# Fitting a minibinder to the ribosomal silencing factor RsfS

A tryptophan on a β-strand is the landmark of this site on RsfS, the ribosomal silencing factor from Helcobacillus massiliensis. Around it lie hydrophobic side chains, a patch of charged residues and a loop with exposed backbone. A 64-residue minibinder addresses this surface with two helices.

Target sequence: MSIPQESIDMARVAGQAATDRLAENVIALDVSEQLAITDIFVIASADSERQVSAVCNGIEQDMHKAGYKLKRREGESDARWILMDFTDIVVHVQHAEDREFYALDRLWRDAPVIDLQLDDGRPAHH

Starting binder: MSEVAKSIKKILEKIDPENGEFFLPLLKILYRKLKDYMEENGDYSEEMIELLEELEELIEKYKR

In silico complex, binder last:
Amino acid sequence: MSIPQESIDMARVAGQAATDRLAENVIALDVSEQLAITDIFVIASADSERQVSAVCNGIEQDMHKAGYKLKRREGESDARWILMDFTDIVVHVQHAEDREFYALDRLWRDAPVIDLQLDDGRPAHH
Amino acid sequence: MSEVAKSIKKILEKIDPENGEFFLPLLKILYRKLKDYMEENGDYSEEMIELLEELEELIEKYKR
């Protein structure tokens, strides 16, 4: 099953928004074969609950500017793992300690990686 | 079996029971997305209803 380009475009906006707010380990996974109701998971980390919330607010803001509406948001109570459902993609922002311990990436380790084409302002050396 | 139901069941199998409370936000998102799918497609088959009930039970279990 191939992912629509719009889903990739959404993921790139979300990933860039996270990167702009200094989130860490920003990746996108094609989960369409593992979860039939979602195309892409975008996953990012932050070092504090306050930063997790701030990254999420920035993502919602930038997604809204791009014309992508947030449908629902979960995990706000302690802000250690917030999920934002944009219908075709779900964005995850986790506290960095929980990202390492629970390794959300490992749940989806067989999922293909989506090239987010992030621009963090540093020259590419790879 | 529906591809939607199969995919969600596979995710539920990956959730470590020792850390179930941590996965509460994911369970809630899956529950709401499944409800949306069922309504949008008119799919209220027994397998979909049972899956929705399973998600509710897990959410209740970890909602302490």

Every structure and outcome here is a model's prediction, and none has been measured. Each candidate is built on the template, meaning the best design at that point, and compared with it. Substitutions always refer to the binder.

## 1. F22Y

The binder's Phe22, on helix 2, rests against that tryptophan, Trp81, and the target's Asp98 and Tyr102. The predicted verdict on F22Y is an improved binder. Tyr22 keeps this packing and adds a hydrogen bond to the target's Gln94, so the hydroxyl probably pays by reaching a polar partner without disturbing the ring. This becomes the template.

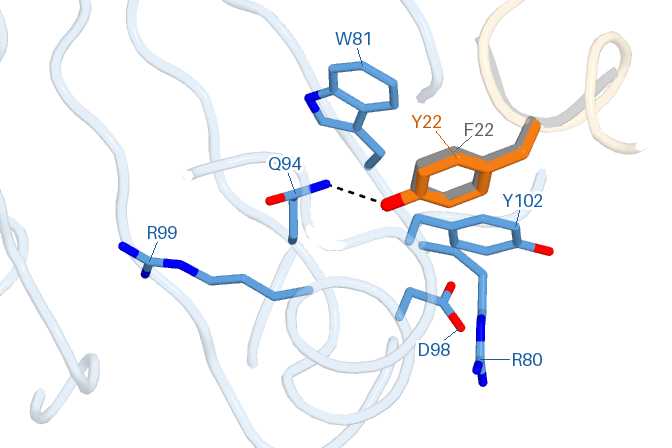
F22Y beside the target's Trp81, Gln94, Asp98 and Tyr102, with the old side chain gray, the new one orange and target residues blue. These views use one predicted model apiece and draw its polar contacts as dashes; the discussion ignores those that don't recur across predictions.

## 2. I11V/I29K

Ile11, on helix 1, packs against the target's Leu35 and Trp108, while Ile29, on helix 2, lies against its Arg72, Glu74 and Leu83. If you make I11V/I29K, predicted binding drops sharply. The model cannot place the binder reliably. Valine may underfill its hydrophobic site, and lysine may sit poorly between a leucine and an arginine, but the two effects cannot be separated.

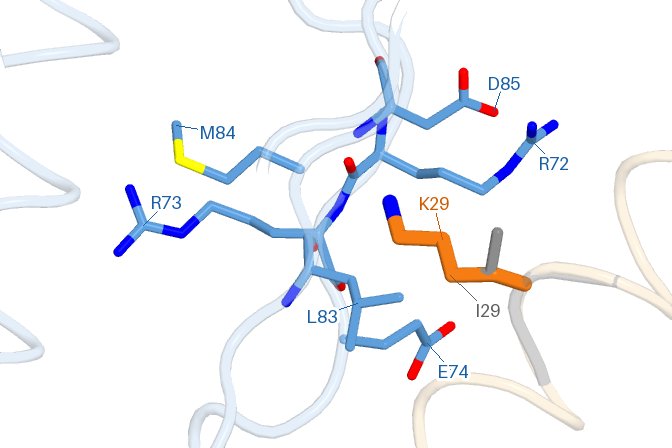
I29K laid onto the template's pose, near the target's Arg72, Glu74, Leu83 and Asp85.

## 3. V4I/Y22M

Val4, early in helix 1, touches the target's Ile37, and Tyr22 holds the ring contacts and hydrogen bond just described. With V4I/Y22M, the modelled complex weakens. Ile4 still meets Ile37. Met22 lies against the target's Phe101 and Tyr102, bonding to the latter through the backbone, but gives up Trp81, Asp98 and Gln94. That loss is the likelier cause, though V4I is not tested alone.

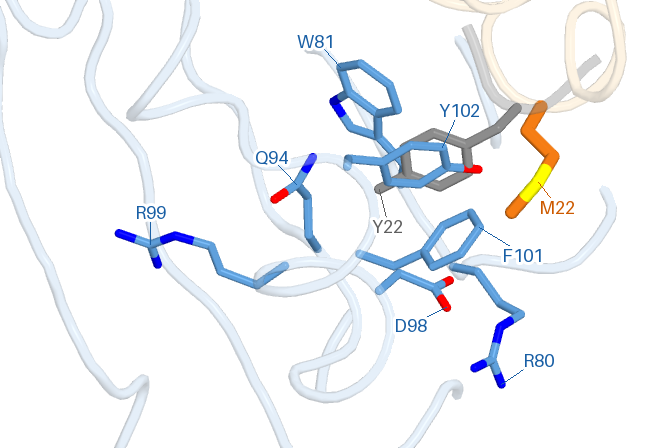
Y22M among the target's Trp81, Gln94, Asp98, Phe101 and Tyr102.

## 4. I29F

Back at Ile29, the contacts at stake are the target's Arg72, Glu74 and Leu83. With I29F, the binder is predicted to rank alongside the template. The ring keeps Leu83 but trades the other two for Ile37, Asp85 and Val90, and the binder's Lys33 loses its hydrogen bond to the target's Thr87 backbone. Gains and losses appear to cancel, and Ile29 stays.

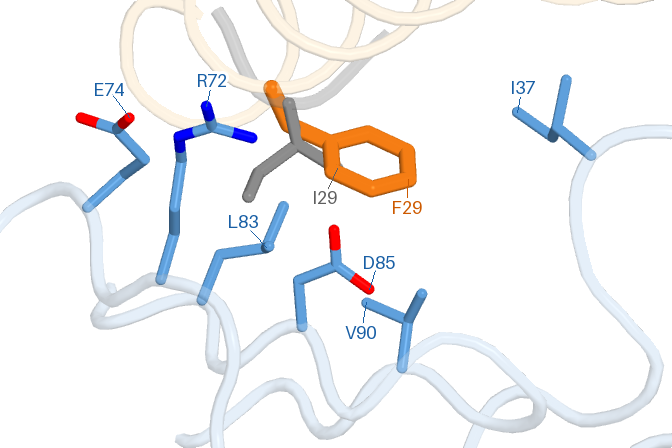
I29F with the target's Ile37, Arg72, Glu74, Leu83, Asp85 and Val90.

## 5. I11V/D36L

Ile11 sits against the target's Leu35 and Trp108, and Asp36, on helix 2, forms salt bridges with its Lys71 and Arg72. With I11V/D36L, computed binding comes out far weaker than for the template. No dependable pose emerges. I11V is shared with candidate 2, which makes it a suspect, but leucine also removes the charge that paired with a basic patch.

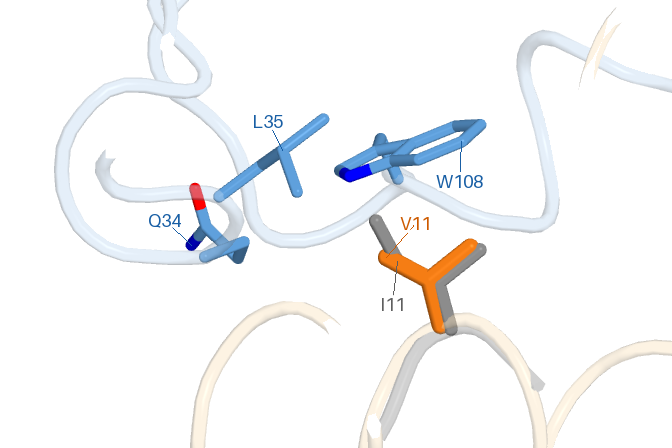
I11V next to the target's Gln34, Leu35 and Trp108.

## 6. Y22P/L26F

Tyr22 and Leu26, a helical turn apart, both lean on the target's Trp81, with the tyrosine also reaching Gln94, Asp98 and Tyr102. The Y22P/L26F variant's predicted engagement remains steady. Pro22 retains only Tyr102, whereas Phe26 spreads across the target's Phe41, Trp81, Leu83 and His92. A gain at 26 may be masking a loss at 22. Neither is carried forward here.

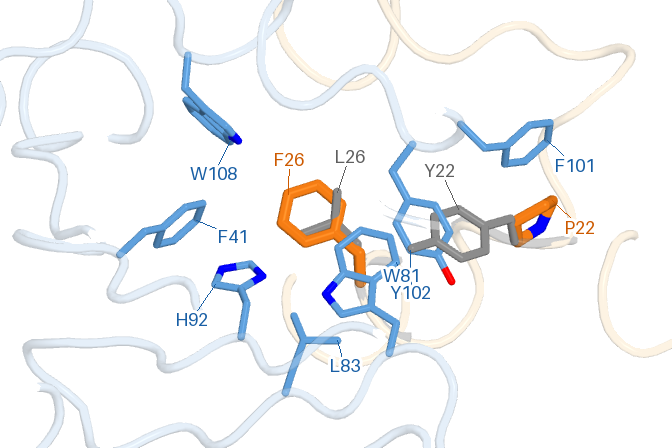
Y22P/L26F against the target's Phe41, Trp81, Leu83, His92 and Tyr102.

## 7. I8V

Ile8, on helix 1, only grazes the target's Leu35 and Ile37. The prediction for I8V is an equivalent binder. Valine is just as marginal a contact, so the missing methyl group was probably doing little for the interface. The template is unchanged.

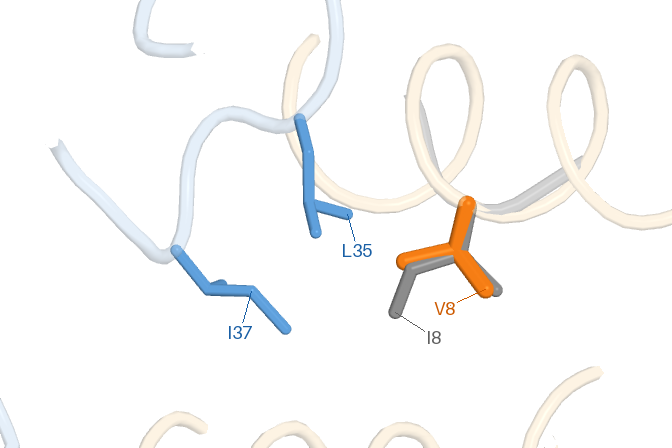
I8V near the target's Leu35 and Ile37.

## 8. F23V/E40D

Phe23 packs on the target's Trp81, while Glu40, farther along helix 2, just brushes its Lys71. Make F23V/E40D, and predicted binding goes down. Val23 scarcely reaches Trp81 or Tyr102, Asp40 has no lasting contact, and the binder's Tyr22 also comes off Trp81. Since Glu40 was peripheral, I suspect the lost ring, which may both cover the tryptophan and support its neighbor.

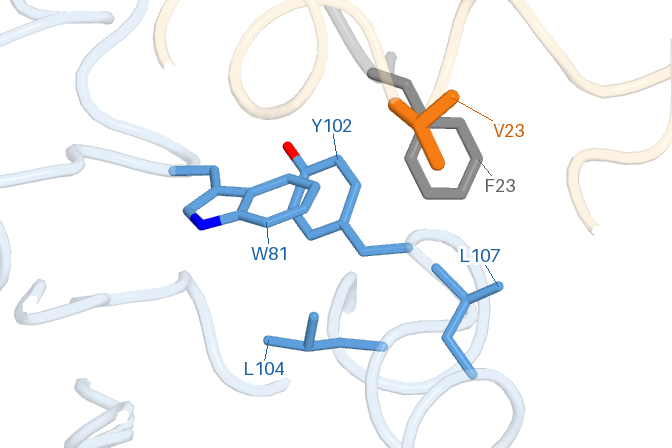
F23V facing the target's Trp81, Tyr102, Leu104 and Leu107.

## 9. K33F

Lys33, on helix 2, packs against the target's Ile37, Asp85 and Val90, forms a salt bridge with Asp85 and hydrogen-bonds to the Thr87 backbone. Owing to K33F, the predicted complex weakens severely. The binder's placement becomes uncertain. Lysine offers a slender hydrocarbon stem with a charged tip, and a phenyl ring presumably mimics only the greasy part while adding bulk.

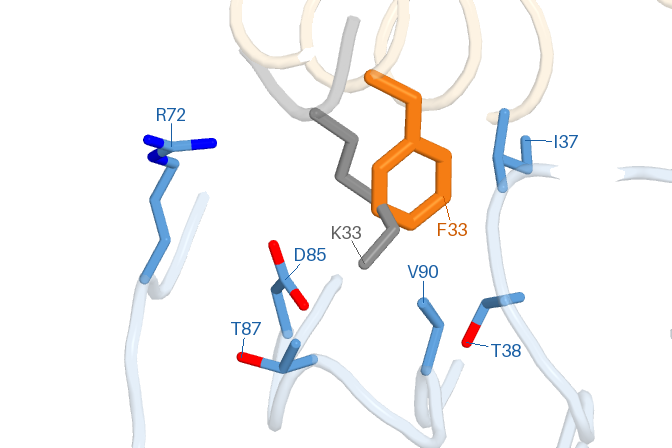
K33F with the target's Ile37, Asp85, Thr87 and Val90.

## 10. K14N/Y22F/R32P

Lys14, on helix 1, packs on the target's Leu107 and bonds to its backbone. Tyr22 bonds to Gln94, and Arg32, on helix 2, lies against the target's like-charged Arg72. With K14N/Y22F/R32P, the binder is expected to rank below the template. Asn14 and Phe22 make only faint contacts, while Pro32 still touches Arg72. Undoing candidate 1 probably hurts, as may the shorter residue at 14 and a proline within a helix.

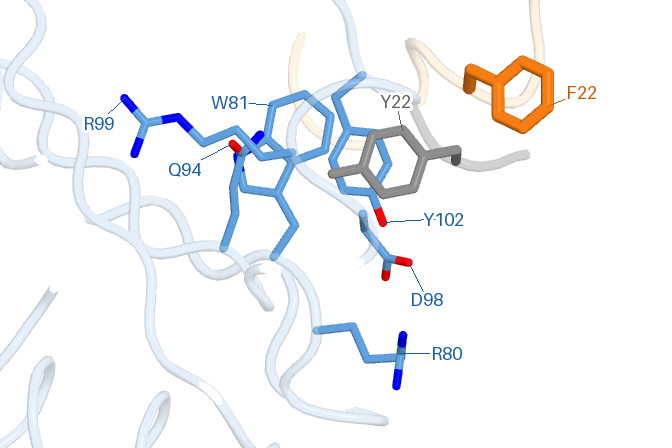
Y22F beside the target's Trp81, Gln94, Asp98 and Tyr102.

## 11. K33Y

Lys33 is again the site, with its stem on the target's Ile37 and Val90 and its polar links to Asp85 and Thr87. With K33Y, predicted binding comes out much weaker than for the template. The model settles on no trustworthy arrangement. A hydroxyl does not rescue the ring, which suggests that this position needs lysine's charge, its flexibility or both.

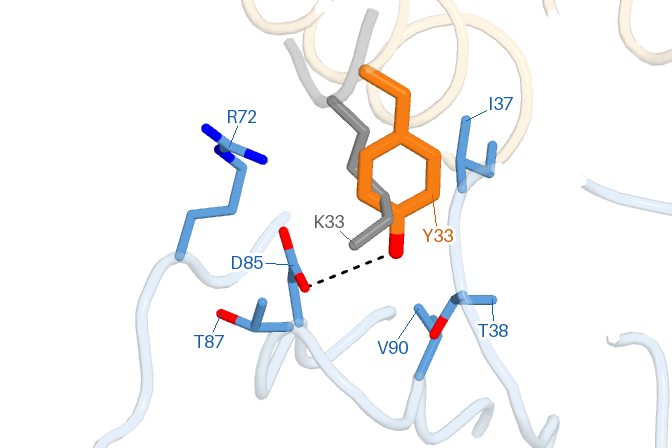
K33Y among the target's Ile37, Asp85, Thr87 and Val90.

## 12. P25M/D36V

Pro25, on helix 2, sits against the target's Glu74 and Gly75, and Asp36 pairs with its Lys71 and Arg72. The P25M/D36V variant's predicted engagement fades drastically. There is no reliable pose to inspect. Methionine may be too long for so close an approach, and valine forfeits the salt bridges. As in candidate 5, a hydrophobic residue at 36 accompanies a large loss without being isolated.

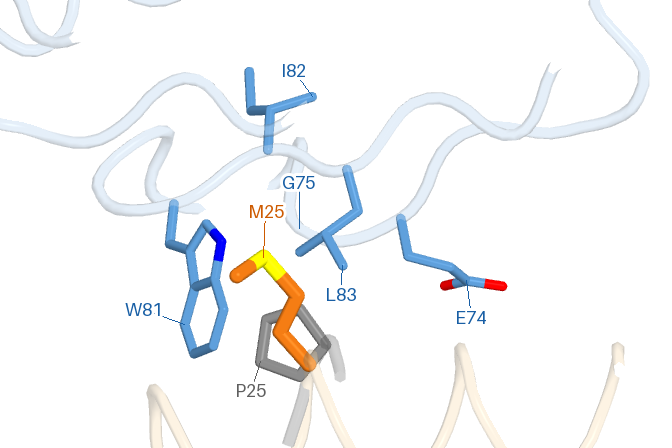
P25M superposed on the template's pose, near the target's Glu74, Gly75 and Trp81.

## 13. S7L/N19D

Ser7, on helix 1, packs on the target's Leu35 and bonds to the Ala36 backbone. Asn19, in the loop between the helices, touches the target's Tyr102. The predicted verdict on S7L/N19D is an impaired binder. Asp19 keeps its contact, but Leu7 meets only Gln34, and the binder's Val4 leaves the target's Ile37. Leucine's side chain cannot hydrogen-bond, which may loosen this end, although the new charge at 19 could also contribute.

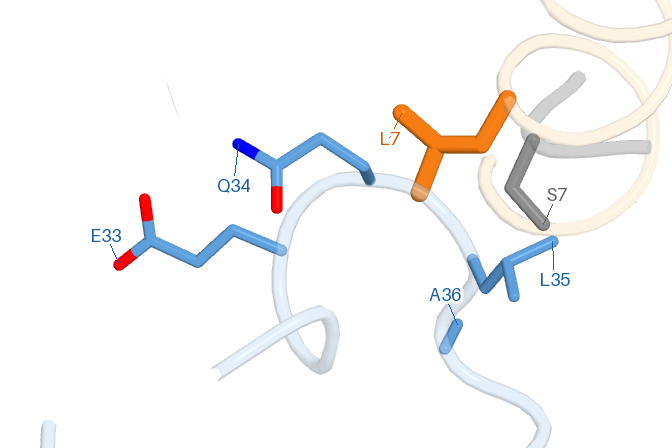
S7L along the target's Glu33, Gln34, Leu35 and Ala36.

## 14. S7Q/R32H

Ser7 holds the target's loop at Leu35 and Ala36, while Arg32 presses a positive charge against its Arg72. If you make S7Q/R32H, predicted binding goes up. Gln7 bonds to the backbones of the target's Glu33 and Ala36 and packs along Gln34, Leu35 and Ala36. His32, probably mostly neutral, keeps the Arg72 contact. Better hydrogen bonding and less repulsion are both plausible, and the pair enters the template together.

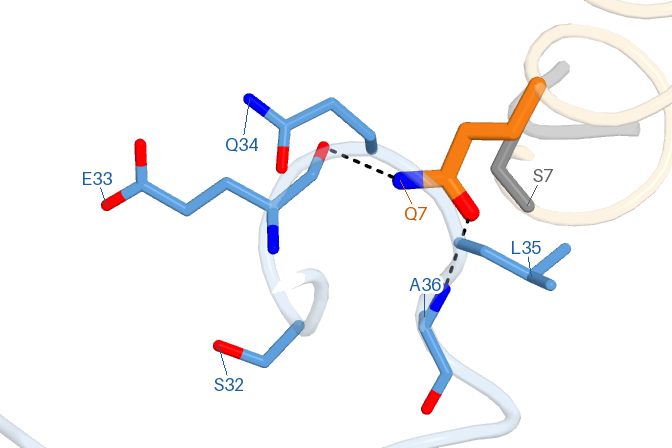
S7Q against the target's loop from Ser32 to Ala36.

## 15. K10N/L26F/R64Q

Lys10, on helix 1, and the terminal Arg64 have no persistent target contacts, while Leu26 touches the target's Trp81 and Trp108 in this template. With K10N/L26F/R64Q, the modelled complex strengthens. Asn10 and Gln64 stay clear of the target. Phe26 keeps both tryptophans and adds Phe41, Leu83 and His92, and the bond from the binder's Tyr22 to Gln94 shows up again. Fuller packing is the likeliest explanation, consistent with candidate 6, though the reduced positive charge could matter too. All three are carried forward.

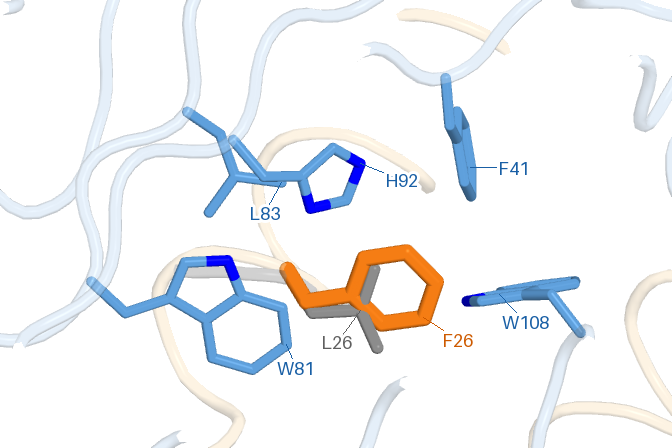
L26F surrounded by the target's Phe41, Trp81, Leu83, His92 and Trp108.

## 16. F26L/I29V/D36S

Phe26 fills that largely aromatic pocket, Ile29 lies on the target's Arg72, Glu74 and Leu83, and Asp36 bridges to its Lys71 and Arg72. With F26L/I29V/D36S, the binder is predicted to rank below the template. Leu26 retains only Trp81, Val29 loses Arg72, and Ser36 makes no stable contact. Each shrinks the interface, so the cost may be shared, and none is kept.

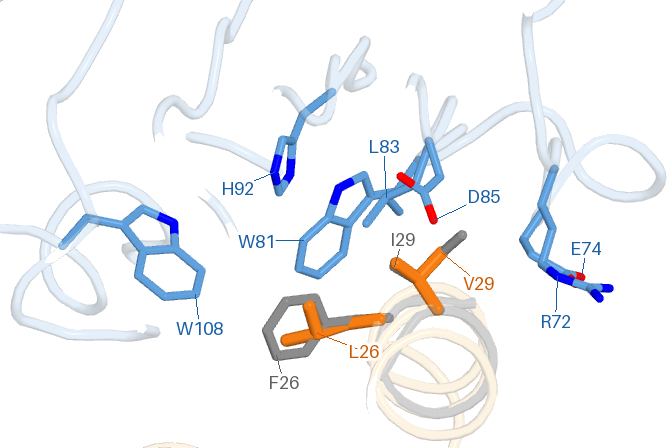
F26L/I29V with the target's Arg72, Glu74, Trp81, Leu83, His92 and Trp108.

## What RsfS wants from a binder

The best design is candidate 15, which carries S7Q/K10N/F22Y/L26F/R32H/R64Q. It is predicted to bind far better than the starting design, and its interface is modelled with confidence.

Final binder: MSEVAKQIKNILEKIDPENGEYFLPFLKILYHKLKDYMEENGDYSEEMIELLEELEELIEKYKQ

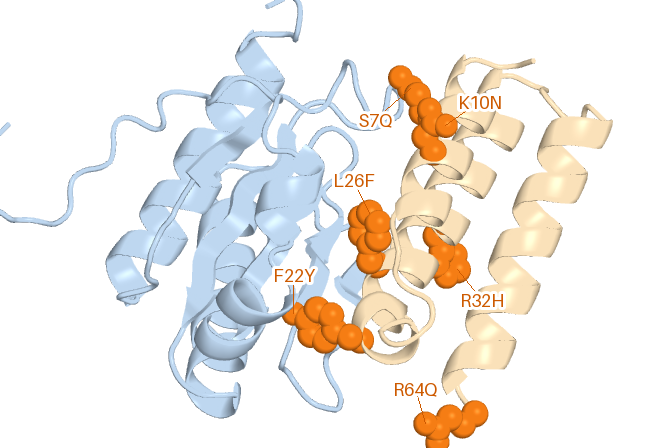
The whole final complex, with the target pale blue, the binder pale orange and side chains that differ from the start as orange spheres.

The predictions favor an aromatic cluster around the target's Trp81: tyrosine at binder position 22, whose hydroxyl reaches Gln94, and phenylalanine at 23 and 26. Position 29 accepts isoleucine or phenylalanine over the target's Leu83. On helix 1, they favor glutamine at 7 for the exposed loop backbone and keeping isoleucine at 11 against Leu35 and Trp108, while position 8 tolerates valine.

At the charged patch, the predictions favor lysine at 33 for the target's Asp85, aspartate at 36 for its Lys71 and Arg72, and probably histidine over arginine at 32. The clearest thing to avoid is an aromatic ring at 33. Shrinking 11 or 23, removing the charge at 36, and placing leucine at 7, methionine at 25 or lysine at 29 also look unfavorable, though each appears only alongside other substitutions.